The target is Sjogrens syndrome scleroderma autoantigen 1 from Thermocladium, possibly a single domain of it.

Target sequence: MASSDPVIRRMAELMREGAALTQYACPTCGTPLLRLKSGKYYCARCDKEVVLVKSEEEERSVSIRYGLVGVRDVVYGKIMAISRTLESSREVDDVDRSTAALINLLRALDLLNHLIGGEQEKHAD

Starting nanobody (VHH), numbered sequentially along the chain: EVQLVESGGGLVQTGDSLRLSCAASGSVSSSDIMAWFRQAPGKQRELVARVIDGDPDKYADFAKVRFTISRDTAKQTVYLQMSSLRPEDTAVYYCAVLRGILLYWGQGTQVTVSS

The predicted pose of the binder on its target:
């Protein structure tokens, strides 16, 4: 019965790849959390990573990053909307306005990608 | 920052009842997941019960009949009412809060059920 559970099989596969079973469990579903090689905790049933809060600095950093990912999703949605407007625009002034908005949104997206990806790693050098 | 303080544990006899409390300091919203776990020596922490706003409460099989989780949002407190306690319920009981991806734990309160 338990051996046919796809979540248990997935956990076993992750452990063969280097994840470690931990003493903690997911508050949502109760499945034991694995610690990935990245150091993050993972619930295979929810397919969700969590951060075990050990310090105020770690909490603040994760909270900011999580918020920025949400902002990036909004910006991407606006890019898609403006692209549809540009596709249907025929007047030069309308095309110019839409293109200017698209450029600003692409700049915002680039900055968000940099902040989310490039600012995460900090070496103690 | 969320800090969790459990209370209400102690030594009781088989058949007794206990009410555990978990007080959260700092801002805890109704959208946060609040849960009780327990851990017996040498064993994995296991979910006892959890509450998510808007969803039915979830209980472990051993807890479905005998335990009740409740939340007082005004006091930022979650409770675990335990009835018909058995020696198998002996464990450290932990409160947990999951806010988005941030997982916080309390220090635990010991419950010991003698036969």
């Amino acid at each position: 019965m338990a051996s046919s559970d796809p979540v248990i099989r997935r956990m076993a596969e992750l452990m063969r790849e280097g994840a470690a079973l931990t003493q903690y469990a997911c508050p949502t579903c109760g499945t034991p959390l694995l610690r990935l090689k990245s150091g993050k905790y993972y619930c295979a049933r929810c397919d969700k990573e969590v951060v075990l809060v050990k310090s105020e600095e770690e909490e603040r950093s994760v909270s900011i990053r999580y918020g920025l990912v949400g902002v990036r999703d909004v910006v991407y949605g606006k890019i898609m909307a403006i692209s549809r407007t540009l596709e249907s625009s025929r007047e030069v002034d309308d095309v110019d306005r839409s293109t200017a908005a698209l450029i600003n949104l692409l700049r915002a997206l680039d900055l968000l990608n940099h902040l989310i990806g490039g600012e995460q790693e900090k070496h103690a050098d | 920052e969320v800090q969790l303080v459990e209370s209400g544990g102690g030594l009781v006899q088989t058949g007794d009842s206990l009410r555990l409390s978990c007080a959260a300091s700092g801002s805890v919203s109704s959208s946060d997941i609040m849960a009780w776990f327990r851990q017996a020596p040498g064993k994995q922490r296991e979910l006892v019960a959890r509450v998510i706003d808007g969803d039915p409460d979830k209980y472990a099989d051993f807890a479905k009949v005998r335990f009740t989780i409740s939340r007082d949002t005004a006091k930022q407190t979650v409770y675990l009412q335990m009835s018909s306690l058995r020696p198998e319920d002996t464990a450290v009981y932990y409160c947990a809060v999951l806010r988005g991806i941030l997982l916080y734990w309390g220090q635990g309160t010991q419950v010991t059920v003698s036969s």

All structures and outcomes described here are predictions from a model, and none has been checked by experiment.

Round 1 makes two substitutions in the nanobody, I33->T in CDR1 and L102->Y in CDR3, and predicted affinity increases. T33 rests against target P27 as the isoleucine did. Y102 keeps the leucine's contacts with target V53 and V62 and also reaches V51 and E59. The broader ring probably covers this valine-rich surface better, although the round cannot separate the two substitutions. Both are carried forward.

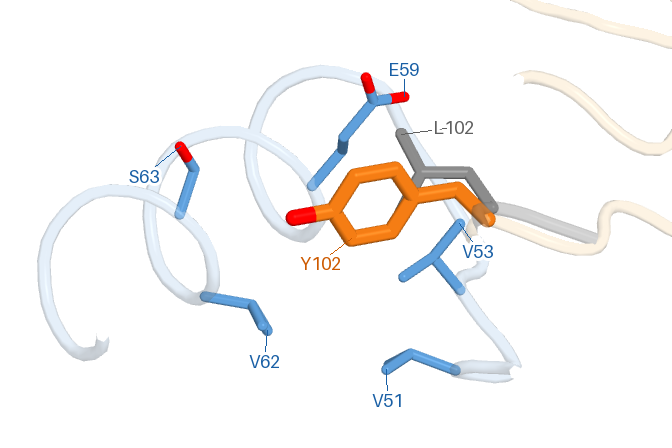
L102->Y near target V51, V53, E59, V62 and S63, with the old side chain gray, the new one orange and target residues blue. Each close-up shows one of several predicted models, with close polar atoms joined by dashes; the description keeps to bonds found in a majority of the models.

In round 2, T33->L revisits the CDR1 position, and computed binding goes up. Where threonine touched only target P27, leucine lies against both P27 and T28. A longer, nonpolar side chain seems to fit this target loop better. L33 joins Y102 in the best design so far.

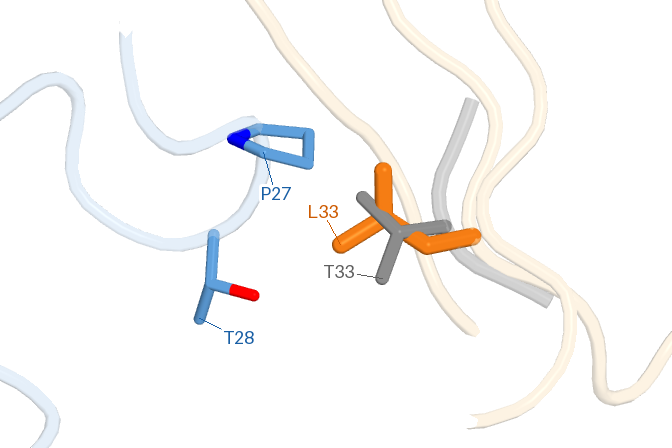
T33->L beside target P27 and T28.

Round 3 tries Y102->W in CDR3, and predicted affinity decreases. Tryptophan still covers target V51, V53, E59 and V62 and also packs against S63, but it exchanges the tyrosine's hydrogen bond to the S63 backbone for one to E59. The bulkier ring may fit less comfortably, though the contacts give no clear explanation. Y102 stays.

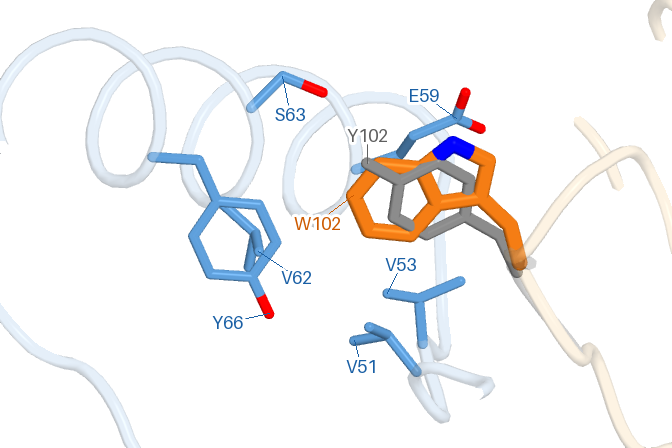
Y102->W among target V51, V53, E59, V62, S63 and Y66.

Round 4 combines G26->Q and L33->G, both in CDR1. Computed binding goes down sharply. G26 only grazed target E56, and glutamine finds no lasting partner. Glycine at position 33 gives up the leucine's packing against target P27 and T28 and may also loosen CDR1. That is a plausible cause, but Q26 could contribute, and neither substitution is kept.

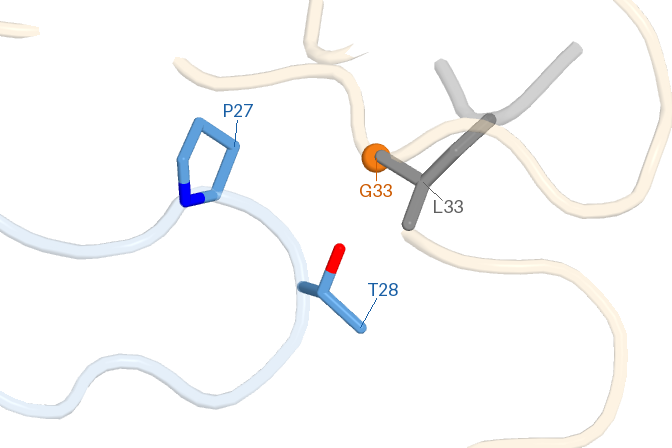
L33->G next to target P27 and T28.

With Y102->L, round 5 restores the starting residue at this CDR3 position, and predicted affinity decreases greatly. Leucine still touches target V51, V53 and V62, but loses the packing against E59 and the hydrogen bond to the S63 backbone. This single substitution isolates the value of tyrosine, which apparently comes from serving both the nonpolar patch and its polar edge. Y102 is retained.

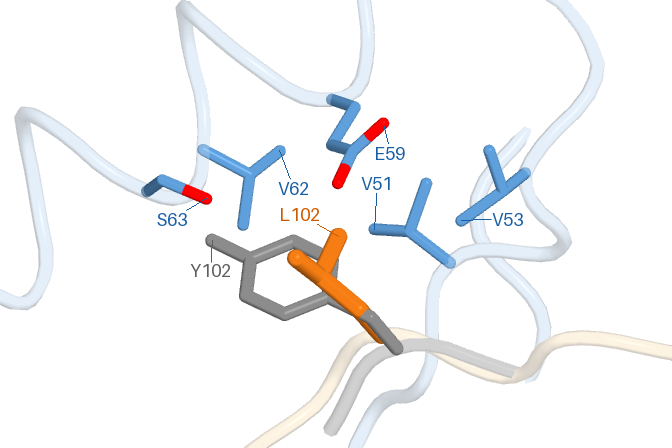
Y102->L with target V51, V53, E59, V62 and S63.

Round 6 pairs L98->Y with Y102->L in CDR3, and computed binding goes down steeply. The variant cannot be placed reliably on the target, so its contacts are unknown. In the best design so far, L98 sits against target P27, where a tyrosine might be too large. However, Y102->L is already costly alone, which leaves the effect of Y98 unresolved. The pair is discarded.

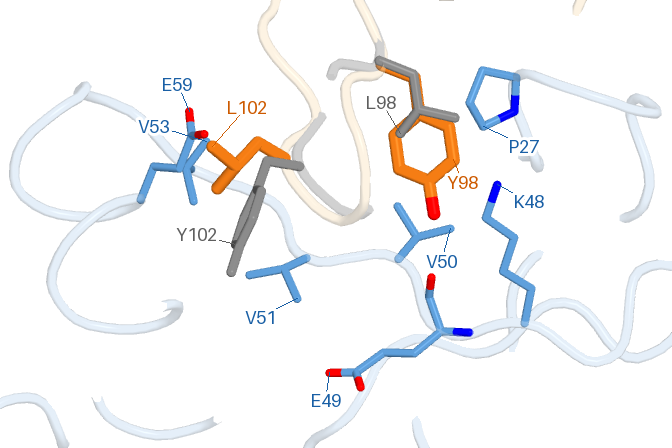
L98->Y and Y102->L, overlaid on the earlier design's pose, near target P27, V50, V51, V53 and E59.

In round 7, the CDR3 substitutions are L98->S and Y104->Q, and predicted affinity decreases by a wide margin. Beforehand, L98 touches target P27, while Y104 lies against target V53 and S55 and hydrogen bonds to E59. No dependable binding arrangement emerges for the variant. Smaller polar side chains would be expected to bury less nonpolar surface at both sites, and neither is adopted.

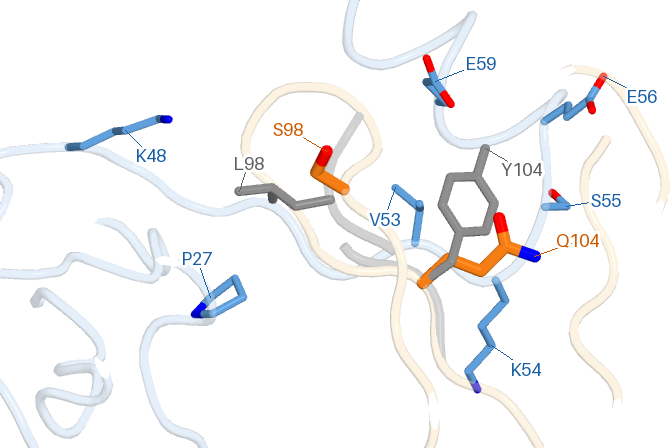
L98->S and Y104->Q, superimposed on the earlier design's pose, with target P27, V53, S55 and E59.

Round 8 makes Y104->N alone in CDR3. Computed binding goes down strongly, and the position of the nanobody on the target becomes uncertain. Asparagine can form hydrogen bonds, but is probably too short to cover target V53 and S55 and reach E59 as tyrosine does. Polarity alone does not appear to be enough here, and Y104 remains.

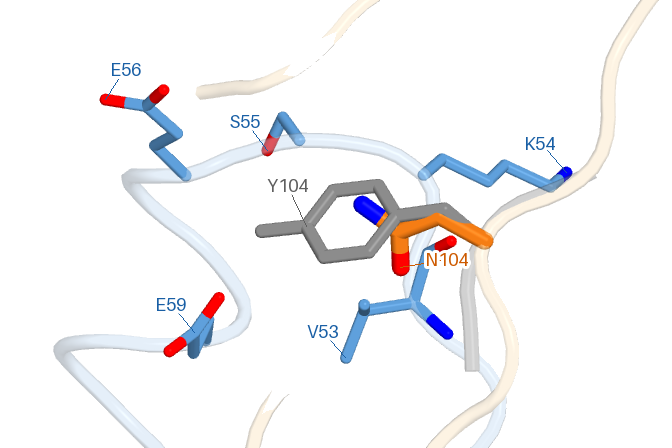
Y104->N, placed on the earlier design's pose, beside target V53, K54, S55, E56 and E59.

Round 9 changes adjacent CDR3 residues with Y102->R and L103->S, giving a large decrease in predicted affinity. L103 normally nestles against target P27, V50 and L52 while its backbone pairs with target V51 and V53, as in a β-sheet. The variant yields no trustworthy complex. Serine would supply little of that packing, and arginine would bring a charge to the valines covered by Y102, so either could be responsible. Both are dropped.

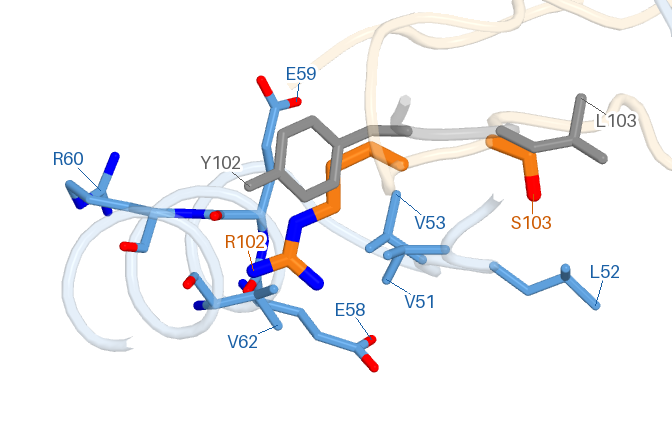
Y102->R and L103->S, overlaid on the earlier design's pose, near target V51, L52, V53, E59 and V62.

Round 10 introduces L33->I in CDR1 and I101->V in CDR3, and computed binding goes down markedly. I33 keeps contact with target P27 but not T28. V101 preserves the backbone hydrogen bond to target V51 but loses the isoleucine's packing against E49, V51 and Y66. Both substitutions are chemically conservative, yet each trims the interface, and this round does not show how the cost divides. Neither is carried forward.

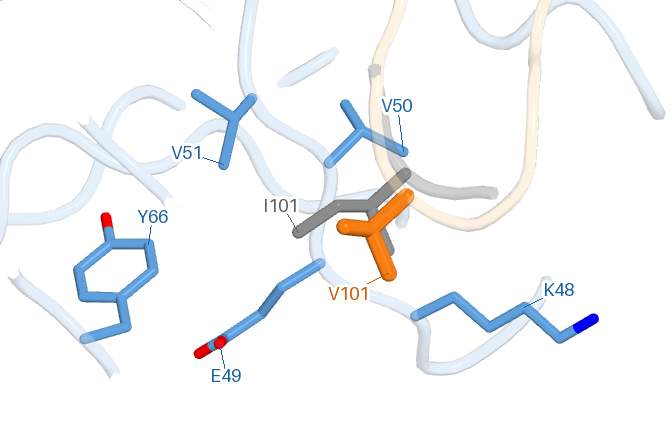
I101->V with target K48, E49, V50, V51 and Y66.

In round 11, G26->L in CDR1 leaves predicted affinity essentially unchanged. Leucine packs against target E56, which glycine hardly reached, and nanobody R99 gains a salt bridge to the same residue. Meanwhile, nanobody E1 loses its hydrogen bonds with E56 and its contact with target S55. These gains and losses may cancel, and G26 is kept.

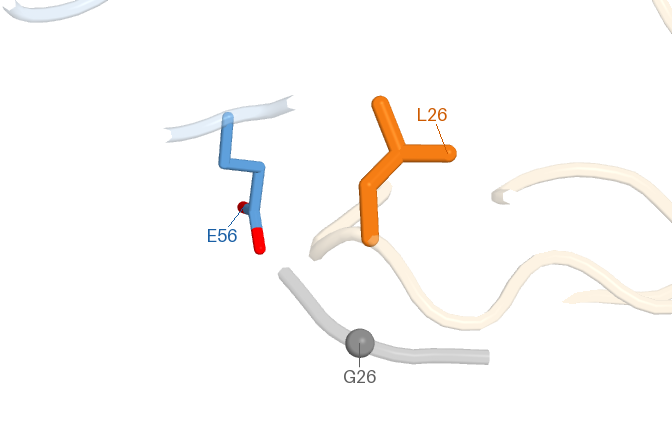
G26->L beside target E56.

Round 12 brings L98->F and L103->A into CDR3. Computed binding goes down heavily. F98 touches target V50 as well as P27, whereas A103 keeps the backbone pairing with target V51 and V53 but loses the leucine's packing against P27, V50 and L52. Alanine may leave a gap that the nearby ring cannot fill, or the ring may itself be unfavorable. The variant is set aside.

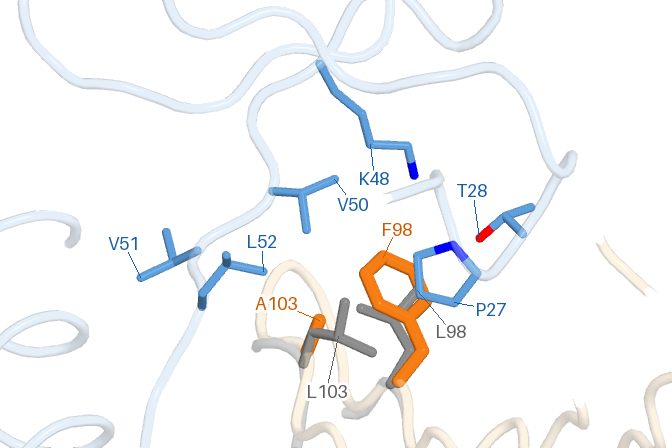
L98->F and L103->A near target P27, T28, V50, V51 and L52.

Round 13 tests L98->F by itself, and predicted affinity again decreases sharply. The ring adds target V50 to the existing P27 contact, but elsewhere nanobody L47 loses target G30 and nanobody K58 loses target C29. The extra bulk may shift the nanobody against this loop. F98 is thus costly even with L103 intact, so the previous result cannot be assigned to alanine. L98 stays.

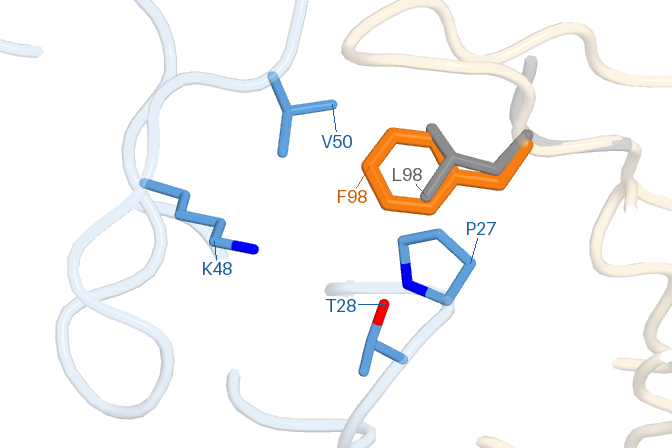
L98->F with target P27, T28, K48 and V50.

In round 14, R50->K alters CDR2, and computed binding holds about level. Lysine keeps the hydrogen bond to the backbone of target T28 and also packs against that residue, while nanobody L33 loses its own T28 contact and K58 parts from target C29. Either long, positively charged donor seems able to serve here. The best design so far retains R50.

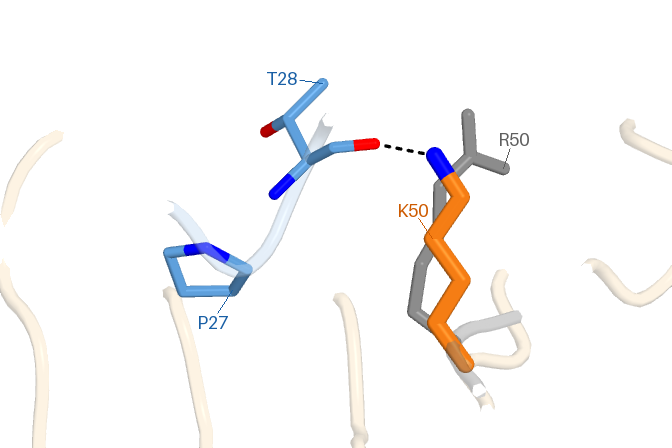
R50->K next to target P27 and T28.

Round 15 combines I101->Y and Y102->S in CDR3, and predicted affinity decreases greatly. The modelled complex is too uncertain for new contacts to be read. Serine would lack the ring that spans target V51, V53, E59 and V62, and tyrosine may not fit the isoleucine's place by target E49, V51 and Y66. Moving the aromatic residue one position earlier does not appear to preserve its role, and the pair is rejected.

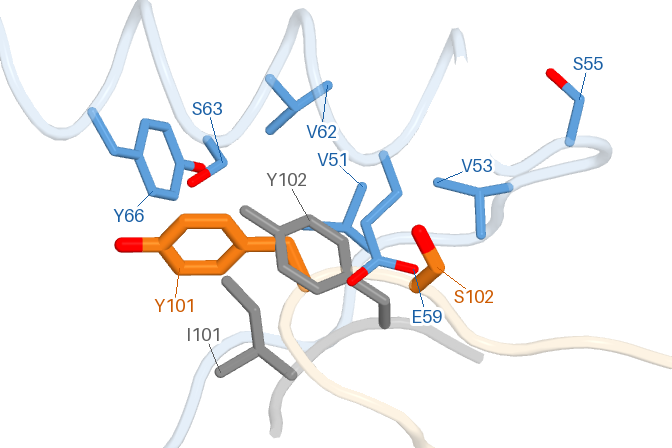
I101->Y and Y102->S, superimposed on the earlier design's pose, with target V51, V53, E59, V62 and Y66.

With L98->W and Y102->K in CDR3, round 16 sees computed binding go down steeply. There is no reliable placement for this variant. Tryptophan might crowd the site at target P27, as suggested for phenylalanine. Lysine could in principle pair with target E59, but would be a poor replacement for a flat ring over the neighboring valines. Neither substitution is kept.

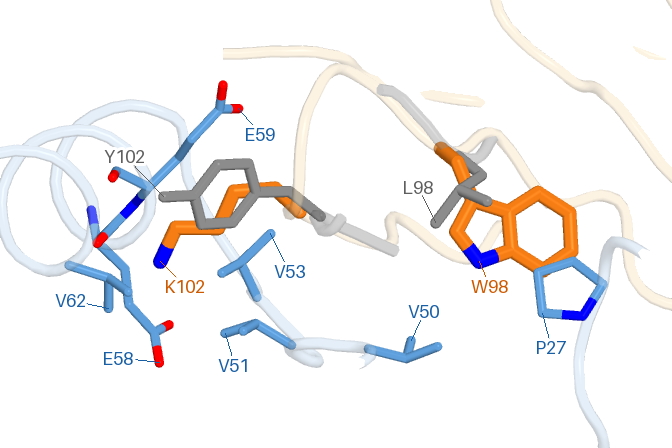
L98->W and Y102->K, placed on the earlier design's pose, near target P27, V50, V51, V53, E59 and V62.

Round 17 makes K58->M in CDR2 and L98->V in CDR3, and the decrease in predicted affinity is large. The original side chains meet the same target loop, K58 at C29 and L98 at P27. Methionine removes a charge and valine shortens the reach, but without a credible structure for the variant, the cause remains open. K58 and L98 are retained.

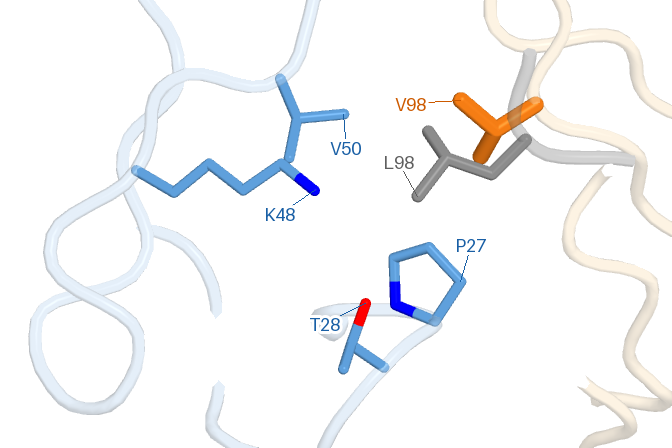
L98->V, overlaid on the earlier design's pose, beside target P27, T28, K48 and V50.

Round 18 applies I101->V alone in CDR3, and computed binding goes down strongly. As in round 10, the backbone hydrogen bond to target V51 survives while packing against E49, V51 and Y66 disappears. Shortening this side chain by one carbon is enough for a large predicted loss, probably because valine no longer reaches those residues. I101 stays.

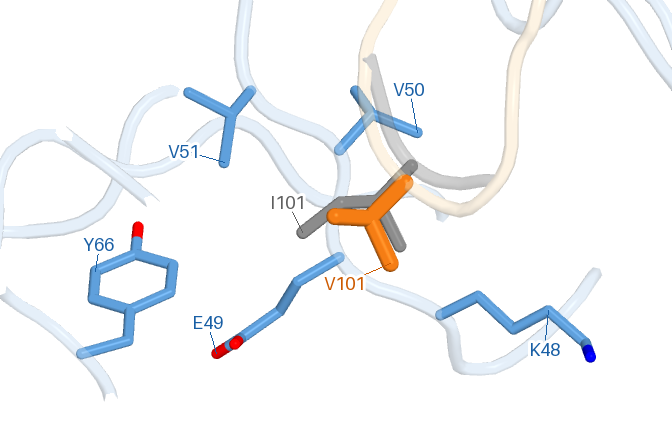
I101->V among target K48, E49, V50, V51 and Y66.

In round 19, L103->F and Y104->W enlarge two CDR3 side chains, and predicted affinity decreases markedly. How the variant would sit on the target is unclear. Phenylalanine may overfill the space among target P27, V50 and L52, while tryptophan lacks the hydroxyl that tyrosine can offer target E59. Their separate effects are unknown, and neither is adopted.

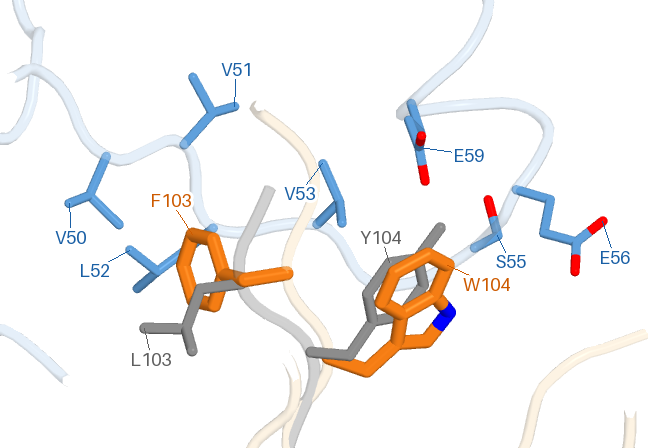
L103->F and Y104->W, superimposed on the earlier design's pose, with target V50, L52, V53, S55 and E59.

The best design overall is the one from round 2, which differs from the start by I33->L and L102->Y. Its predicted affinity is far higher than that of the starting nanobody, and its interface is modelled with moderate confidence.

Final sequence: EVQLVESGGGLVQTGDSLRLSCAASGSVSSSDLMAWFRQAPGKQRELVARVIDGDPDKYADFAKVRFTISRDTAKQTVYLQMSSLRPEDTAVYYCAVLRGIYLYWGQGTQVTVSS

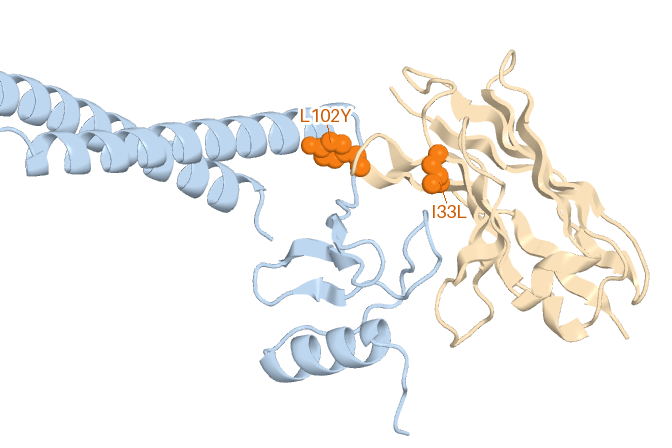
The whole final complex, with the target pale blue, the nanobody pale orange and the side chains from I33->L and L102->Y as orange spheres.

The predictions favor a binder whose CDR3 backbone pairs with target V51 and V53 and carries closely fitted side chains. Position 101 favors isoleucine, which reaches target E49, V51 and Y66. Position 102 favors tyrosine over both leucine and tryptophan, covering target V51, V53 and V62 while bonding to the S63 backbone. Tyrosine at 104 similarly joins packing against target V53 with a hydrogen bond to E59. Leucine at 103 bridges target P27, V50 and L52, although its replacements are tested only in pairs.

Around target P27 and T28, the predictions favor leucines at binder positions 33 and 98, with either arginine or lysine at 50. Framework residues F37, Q39, Q44, R45, L47 and W105 also meet the target between T22 and G30, but are never varied. The substitutions most clearly to avoid are phenylalanine at 98, valine at 101, leucine at 102 and asparagine at 104. More broadly, the computed results caution against trading these packing residues for small or charged ones, and against adding bulk simply because it makes a new contact.